# Reading a nanobody interface, one mutation at a time

Our target is an N-acetyltransferase domain-containing protein from the Terrabacteria group. The site we are looking at spans several beta strands and the loops beside them, and it offers a mixture of aromatic, polar and charged side chains.

Here is the target: MVGGVVVQIDLETKRNSLDLLFVDGNHKGKDLGLTIWQAIEQAYPDTEVWETHTPYFEVRNIHFYVNKCGFQIVEFFNPAHPMEHVPNFPDAELFFRFEKRMK

And here is our starting binder, a nanobody of 117 residues: EVQLVESGGGLVQTGGSLRLSCTASGSIVRFMKMGWYRQVPGTQYELVAGIGLFGKISYEDSVKGRFTISRDNAKNTLYLQMNSLKPEDTGMYYCAGYEIHRRKTSWGQGTQVTVSS

Folding the sequences together gives this model.
């Protein structure tokens, strides 16, 4: 296994999600993550916006999405700005939401 | 839309154990938060246990030390191991997942847990 990706494609809104992108440890340092991401962009050329998320402390992921993939941070979830959730679910996770507008 | 299906409920005596499973029709990495909720007739839903995509776990105070939530992304399954069960744990147990991308919660149909004296 070299790596993997999970996406959600919404053909109506054309706002698509990158839910998971990972690279096998044996292939790290070969810029494989960017190659995979570029292939996903090419596979879904009608996409208007790509979205993804990562925890605030994942500096390498933030660098990858912003500086290599061209995403922008558009939202920061925290106790003062929590995500929507079902009742009584404590929101203790701090994470960024990213968007990349393609059109 | 991803469907969630619970299983593992049943009748058990006080002090017994049950393991609930919640299997998704698609990848559960889409859920930023997943959890187990319970409802006793005539009461409101309460969160029993929750788990975030990035590993943060929360438990309702009355189940701490007795229940364990876990998830297996490869099997698209959420679990609740319930030990040292009490009559107060009786209720309908629901699996739920919140998709941040869709800003929507998916709910299962529920599985009954009944703890006899």
């Amino acid at each position: 296994m070299v790596g993997g990706v999970v996406v959600q494609i919404d053909l109506e809104t054309k706002r698509n999600s990158l839910d998971l992108l990972f690279v096998d440890g044996n292939h790290k340092g070969k810029d494989l993550g960017l190659t995979i991401w570029q292939a996903i962009e090419q596979a879904y050329p009608d996409t208007e916006v790509w979205e993804t998320h990562t925890p605030y402390f994942e500096v390498r992921n933030i660098h990858f999405y912003v500086n290599k993939c061209g995403f922008q941070i558009v939202e920061f979830f925290n106790p003062a700005h929590p995500m929507e959730h079902v009742p009584n679910f404590p929101d203790a996770e701090l994470f960024f939401r990213f968007e990349k507008r393609m059109k | 839309e991803v469907q969630l299906v619970e299983s593992g409920g049943g009748l058990v005596q006080t002090g017994g154990s049950l393991r609930l499973s919640c299997t998704a029709s698609g990848s559960i990495v889409r859920f930023m938060k997943m959890g187990w909720y319970r409802q006793v007739p005539g009461t409101q839903y309460e969160l029993v246990a929750g788990i975030g995509l990035f590993g943060k776990i929360s438990y309702e105070d009355s189940v701490k030390g007795r229940f364990t939530i876990s998830r297996d992304n490869a099997k698209n399954t959420l679990y609740l191991q319930m030990n040292s069960l009490k009559p107060e744990d009786t209720g309908m147990y629901y699996c739920a997942g919140y998709e941040i991308h869709r800003r929507k919660t998916s709910w299962g149909q529920g599985t009954q847990v009944t703890v006899s004296s």

We number residues sequentially along each chain, without an antibody numbering scheme. Every structure and binding effect you will meet is computed rather than measured. In each round, one mutation is made on the best design so far, so try guessing the result as we go.

## Round 1: tyrosine 98 to leucine

We begin in CDR3, the nanobody's third binding loop, by changing tyrosine 98 to leucine. The tyrosine rests against the target's Met83, Glu84 and His85, and hydrogen bonds to the Glu84 backbone.

According to the prediction, this variant binds far worse than the starting design. It has no reliable placement on the target. Leucine is still hydrophobic, so the likely trouble is losing the broad ring, its hydroxyl, or both.

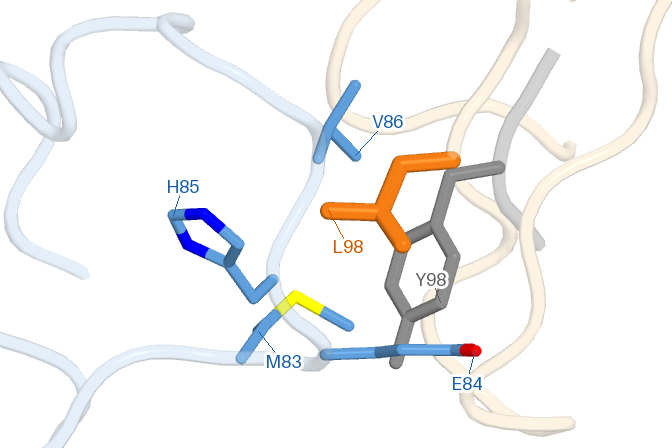
Tyrosine 98 to leucine, with the old side chain gray, the new one orange, and target Met83, Glu84, His85 and Val86 blue. The close-ups each come from a single predicted structure, whose polar contacts are dashed; some don't hold up in repeat predictions, and the text doesn't count them.

## Round 2: glutamate 99 to aspartate

Next door, we change glutamate 99 to aspartate. The glutamate only grazes the target's Gln8.

Given this mutation, the model would expect diminished binding. Aspartate makes no lasting contact. The binder's Phe31 and Leu53 gain contacts, while Val29, Arg30 and Met32 each lose one, which suggests that shortening this side chain shifts how CDR1 sits.

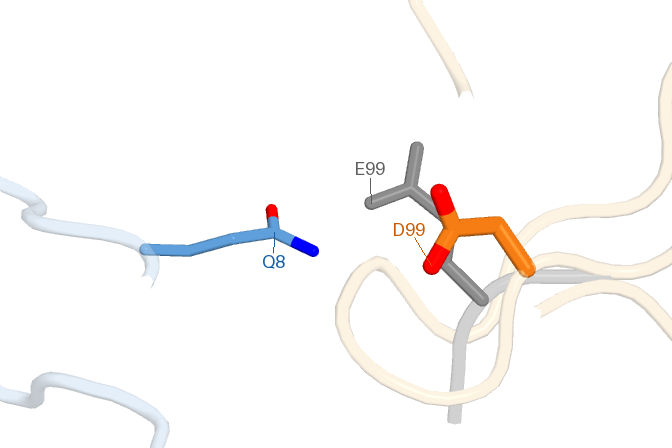
Glutamate 99 to aspartate, beside target Gln8.

## Round 3: glycine 55 to aspartate

Over in CDR2, we change glycine 55 to aspartate. The glycine lies just within reach of the target's Glu93.

The variant's affinity is estimated to be lower than that of the best design so far. Aspartate also only brushes Glu93, and the binder's neighboring Phe54 and Lys56 lose some packing. Perhaps the two acids repel, or the loop needs glycine's flexibility.

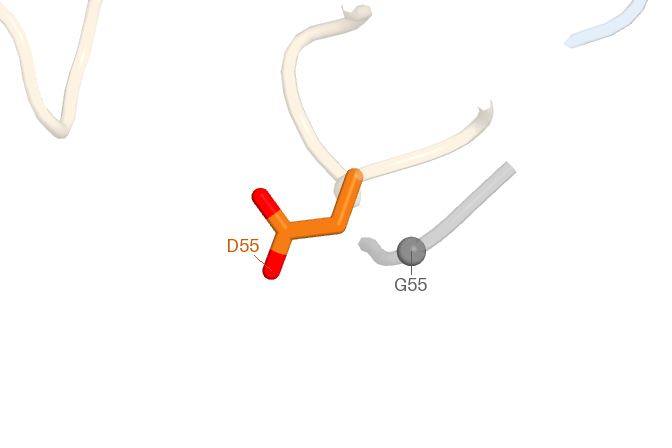
Glycine 55 to aspartate, with no target residue close enough to draw.

## Round 4: tyrosine 98 to arginine

Now we change tyrosine 98 to arginine, replacing the ring that lies along the target's Met83, Glu84 and His85.

With arginine in place, the binder is predicted to bind much less readily. No dependable bound arrangement emerges. Arginine has length and can donate hydrogen bonds, but a flexible, charged chain apparently cannot stand in for this ring.

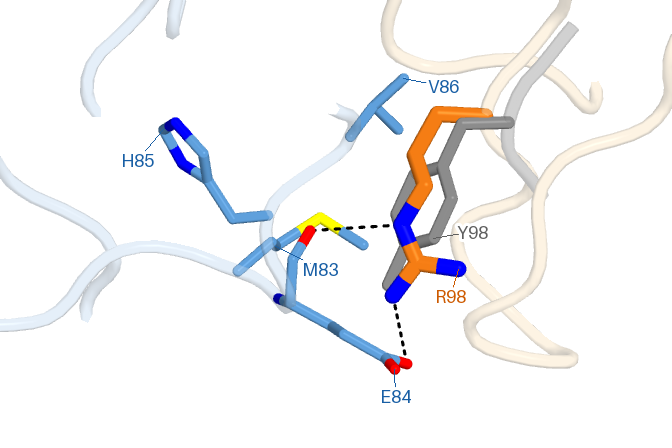
Tyrosine 98 to arginine, with target Met83, Glu84, His85 and Val86.

## Round 5: serine 58 to tyrosine

What about a larger residue in CDR2? We change serine 58 to tyrosine, where the serine hardly meets the target's Pro90.

Carrying this mutation, the nanobody is expected to bind about as well as the best design so far. The ring does settle against Pro90, but that contact seems to add little, and we keep serine.

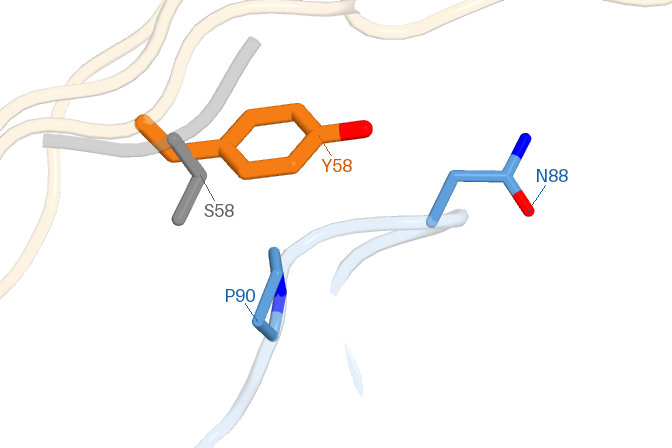
Serine 58 to tyrosine, near target Asn88 and Pro90.

## Round 6: isoleucine 51 to asparagine

Staying in CDR2, we change isoleucine 51 to asparagine. The isoleucine makes only glancing contact with the target's Phe89.

The prediction has this variant binding worse than the best design so far. Asparagine is just as marginal a contact, but the binder's Val29 and His101, in other loops, lose some packing. Isoleucine may help support the loops from within the nanobody.

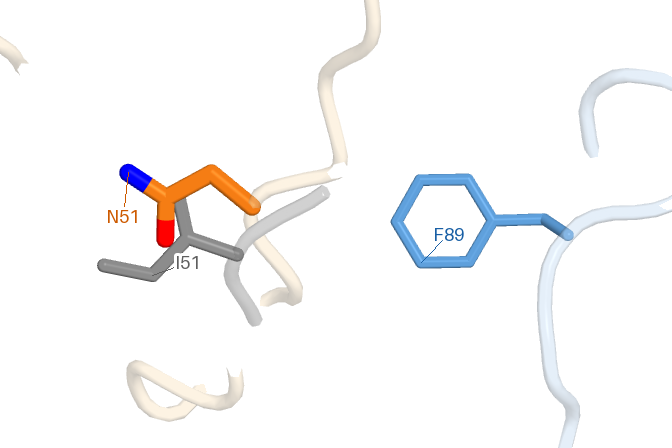
Isoleucine 51 to asparagine, near target Phe89.

## Round 7: valine 29 to phenylalanine

In CDR1, we change valine 29 to phenylalanine. The valine nestles against two hydrophobic target residues, Val6 and Leu20.

Given phenylalanine, the model would expect greatly diminished binding. It cannot place the binder with confidence. A plausible reading is that this patch has room for a compact side chain and that a ring crowds it.

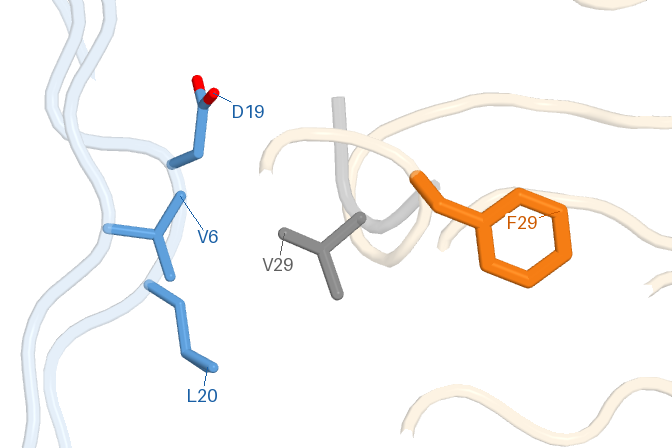
Valine 29 to phenylalanine, laid onto the earlier design's pose, with target Val6, Asp19 and Leu20.

## Round 8: arginine 30 to histidine

One position along, we change arginine 30 to histidine. The arginine leans on the target's Gln8.

Affinity is estimated to be far lower than that of the best design so far, and the bound position becomes uncertain. That modest contact hardly explains so large a loss. Arginine's reach or positive charge may matter, with the target's Asp19 nearby.

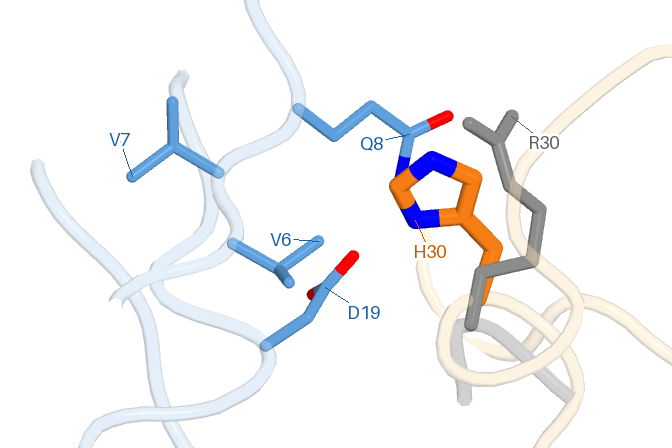
Arginine 30 to histidine, with target Val6, Val7, Gln8 and Asp19.

## Round 9: histidine 101 to glutamine

Back in CDR3, we change histidine 101 to glutamine. The histidine sits against the target's Arg15, Asn16, Ser17 and Glu51, hydrogen bonding to Glu51 and the Arg15 backbone.

The binder is now predicted to bind much less readily, and there is no trustworthy complex to inspect. Glutamine can form hydrogen bonds too, so what counts is probably how histidine holds its nitrogens in a flat, rigid ring.

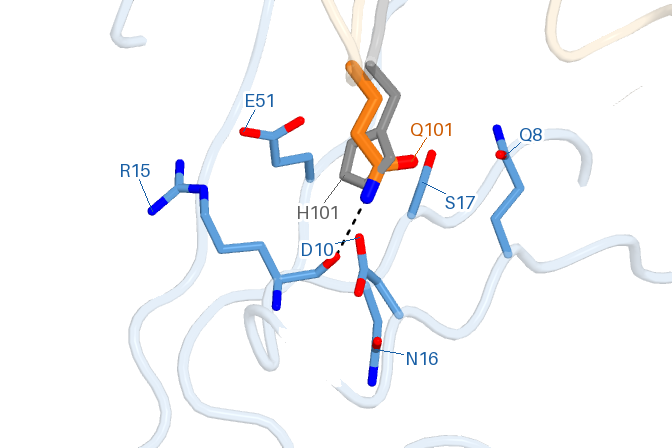
Histidine 101 to glutamine, with target residues including Arg15, Asn16, Ser17 and Glu51.

## Round 10: phenylalanine 54 to tyrosine

In CDR2, we change phenylalanine 54 to tyrosine. The phenylalanine lies against the target's Thr54, Pro55 and Phe95.

According to the prediction, this variant binds better than the best design so far, so we carry Tyr54 forward. It keeps that packing and hydrogen bonds to both the side chain and backbone of the target's His53. It also contacts the target's Glu93, bonding to it through its own backbone. The gain plausibly comes from adding polar contacts while preserving the ring's fit.

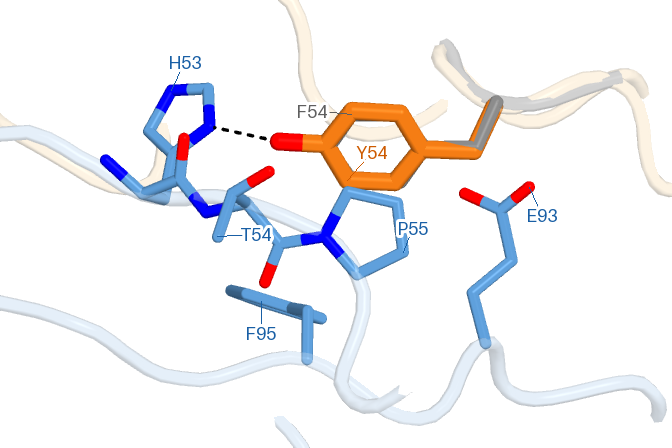
Phenylalanine 54 to tyrosine, with target His53, Thr54, Pro55, Glu93 and Phe95.

## Round 11: tyrosine 98 to isoleucine

On this new background, we change tyrosine 98 to isoleucine. Here the tyrosine touches the target's Met83, Glu84 and Val86, and still bonds to the Glu84 backbone.

Given isoleucine, the model would expect diminished binding. The new residue touches only the target's Pro87, and the binder's Ile100 loses the target's Phe77. As with leucine and arginine, the likely problem is that it cannot reproduce tyrosine's fit along this loop.

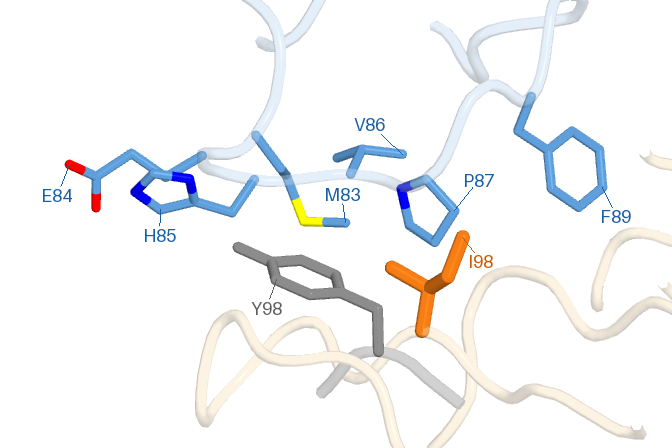
Tyrosine 98 to isoleucine, with target Met83 through Pro87 and Phe89.

## Round 12: isoleucine 57 to tyrosine

Next we change isoleucine 57 to tyrosine in CDR2. The isoleucine scarcely reaches the target's Asp91.

The estimated affinity is close to that of the best design so far. Tyrosine engages Asp91 no more closely, and contacts elsewhere shift without evident net effect. This side chain seems peripheral, and isoleucine stays.

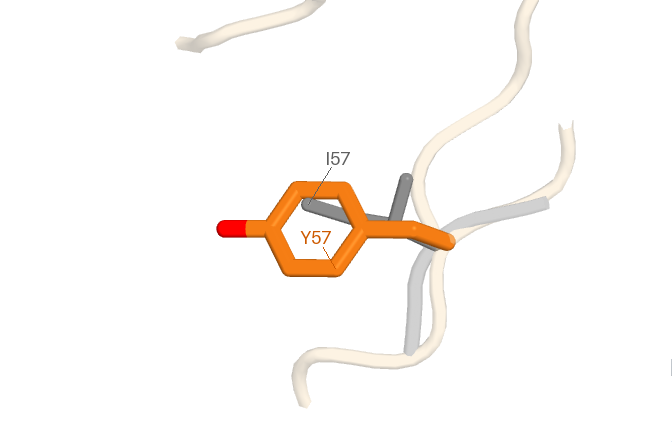
Isoleucine 57 to tyrosine, with no target residue near enough to show.

## Round 13: arginine 103 to phenylalanine

In CDR3, we change arginine 103 to phenylalanine. The arginine forms a salt bridge with the target's Glu75, but also sits near the target's positively charged Arg97.

With this swap, the binder is predicted to bind much less readily. Phenylalanine rests on the target's His85, the salt bridge is gone, and the binder's Tyr98 loses the target's Met83. Pairing with Glu75 appears to be worth more than relief from the like charge.

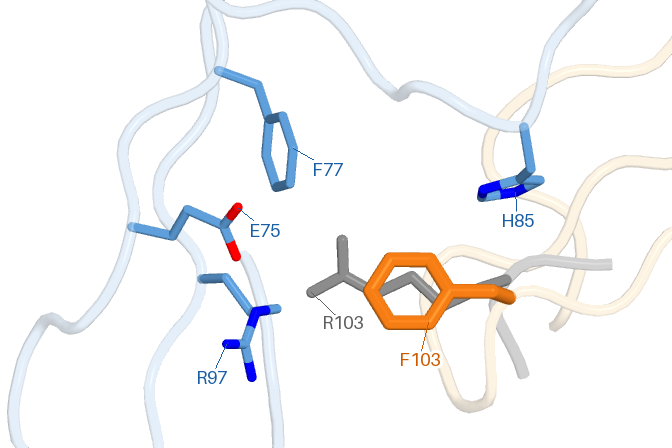
Arginine 103 to phenylalanine, with target Glu75, Phe77, His85 and Arg97.

## Round 14: leucine 53 to lysine

Returning to CDR2, we change leucine 53 to lysine. The leucine only skims the target's His53 and Glu93.

Carrying lysine, the nanobody is expected to be a stronger binder than the best design so far, and we keep Lys53 alongside Tyr54. The lysine hydrogen bonds to the backbone of the target's Asp19, while the binder's Thr105 picks up the target's Pro87. A long chain ending in an amine probably reaches a partner that leucine cannot use.

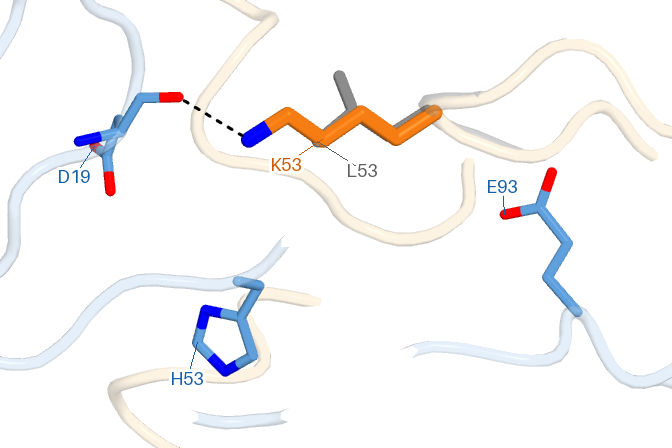
Leucine 53 to lysine, with target Asp19, His53 and Glu93.

## Round 15: tyrosine 54 to phenylalanine

Now we change tyrosine 54 to phenylalanine. In the current design, tyrosine touches the target's Thr54, Pro55, Glu93 and Phe95, and its backbone bonds to Glu93.

According to the prediction, this variant binds much like the best design so far, so tyrosine stays. Phenylalanine retains all those contacts and also touches the target's His53. Notice that tyrosine's hydrogen bonds to His53 are already absent in this background. The hydroxyl's value seems to depend on its neighbors.

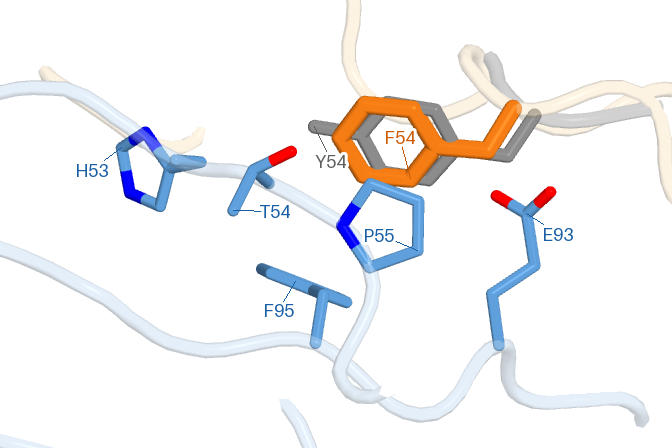
Tyrosine 54 to phenylalanine, with target His53, Thr54, Pro55, Glu93 and Phe95.

## Round 16: serine 58 to asparagine

We change serine 58 to asparagine. In this design, the serine rests against the target's Asp91.

Given this mutation, the model would expect essentially unaltered binding. Asparagine only brushes the target's Phe89 and Pro90, and the binder's Lys56 and Arg102 each lose a hydrogen bond at no apparent cost. The position again looks tolerant, and serine remains.

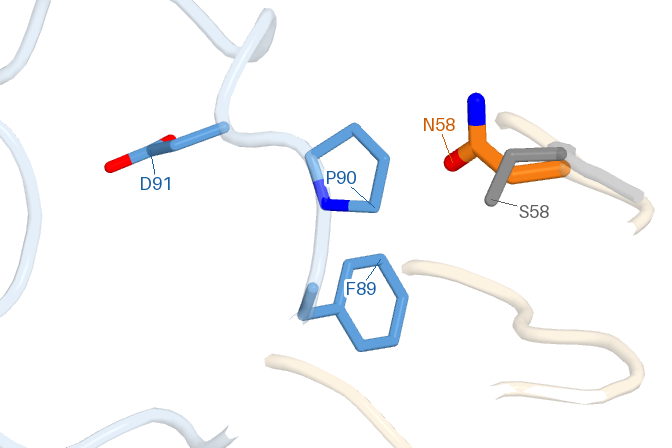
Serine 58 to asparagine, with target Phe89, Pro90 and Asp91.

## Round 17: glycine 52 to asparagine

Also in CDR2, we change glycine 52 to asparagine. The glycine has only a faint contact with the target's Glu93.

Affinity is estimated to be far lower than that of the best design so far. Asparagine gains a hydrogen bond to Glu93, but the binder's Tyr54 loses its own, and Lys33 loses its bond to the target's Asp91. Making room for a side chain here probably displaces more useful contacts.

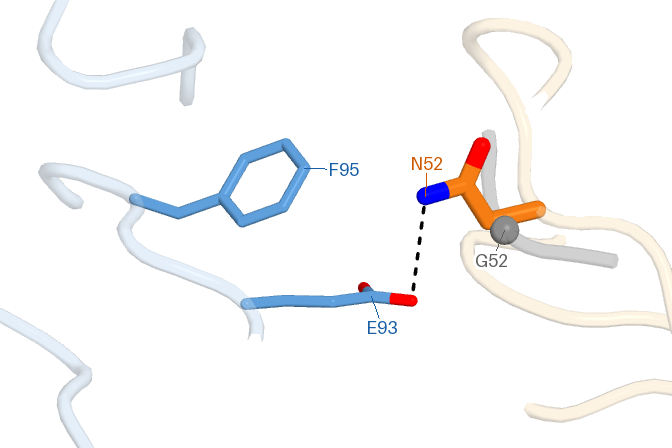
Glycine 52 to asparagine, with target Glu93 and Phe95.

## Round 18: lysine 33 to aspartate

In CDR1, we change lysine 33 to aspartate. The lysine lies along the target's Met83 and Phe89 and hydrogen bonds to its Asp91 backbone.

The binder is now predicted to bind much less readily, with no convincing docked position. Aspartate is likely too short to supply that packing, and it brings negative charge toward an already acidic loop.

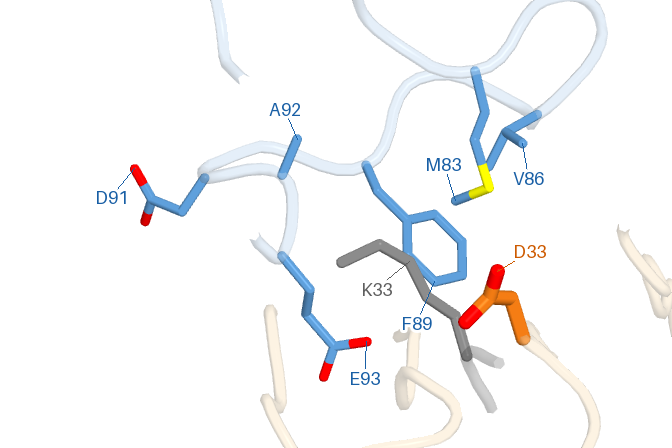
Lysine 33 to aspartate, with target residues including Met83, Phe89, Asp91 and Glu93.

## Round 19: lysine 53 to asparagine

We change lysine 53 to asparagine, replacing the residue that bonds to the backbone of the target's Asp19.

Carrying asparagine, the nanobody is expected to be a much weaker binder than the best design so far. The Asp19 link disappears, and the binder's Lys56 and Ile100 lose contacts. New hydrogen bonds to the target's Glu93 and His53 do not compensate. Since leucine also does less well, lysine's reach and charge are the likely advantage.

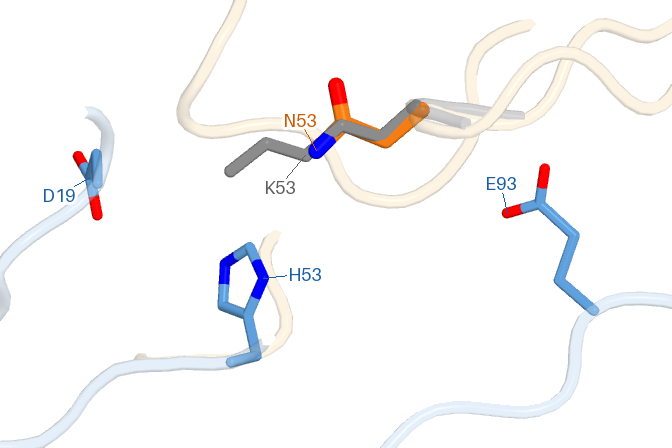
Lysine 53 to asparagine, with target Asp19, His53 and Glu93.

## The resulting design: leucine 53 to lysine and phenylalanine 54 to tyrosine

The best design overall carries these two neighboring CDR2 mutations and is predicted to bind far better than the start, with a confidently modelled interface.

Here is its sequence: EVQLVESGGGLVQTGGSLRLSCTASGSIVRFMKMGWYRQVPGTQYELVAGIGKYGKISYEDSVKGRFTISRDNAKNTLYLQMNSLKPEDTGMYYCAGYEIHRRKTSWGQGTQVTVSS

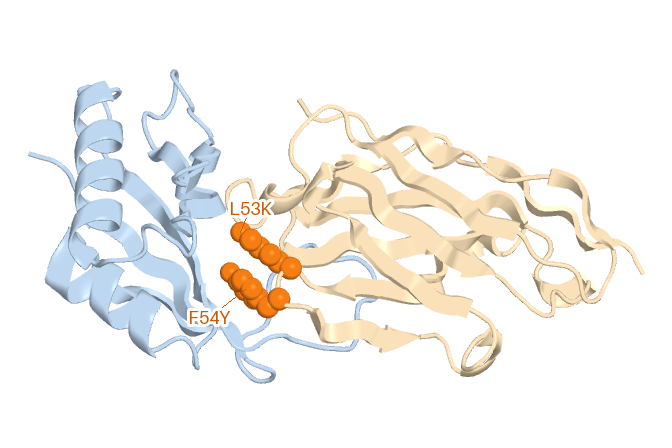
The whole final complex, with the target pale blue, the binder pale orange, and the binder's Lys53 and Tyr54 side chains as orange spheres.

## What this target wants from a binder

So what do the predictions favor? In CDR2, they favor a long, positive side chain at 53, reaching the target's Asp19 backbone, and an aromatic ring at 54, against the target's Pro55 and Phe95. With Lys53 present, tyrosine and phenylalanine serve about equally. They also favor keeping Ile51 and the glycines at 52 and 55, while 57 and 58 tolerate the replacements tried.

In CDR3, they favor tyrosine at 98 along the target loop around Glu84, histidine at 101 between the target's Arg15 and Glu51, and arginine at 103 opposite its Glu75. In CDR1, they favor a compact hydrophobic residue at 29 and long, positive ones at 30 and 33. The binder's Met32 and Ile100 supply hydrophobic packing around the target's His53 and Met83, though neither is varied here.

The predictions argue against crowding the small positions, putting acids beside the target's acidic loop, and trading a fitted ring for a side chain that shares only part of its chemistry. And when a mutation offers you a new hydrogen bond, look at what its neighbors give up in exchange.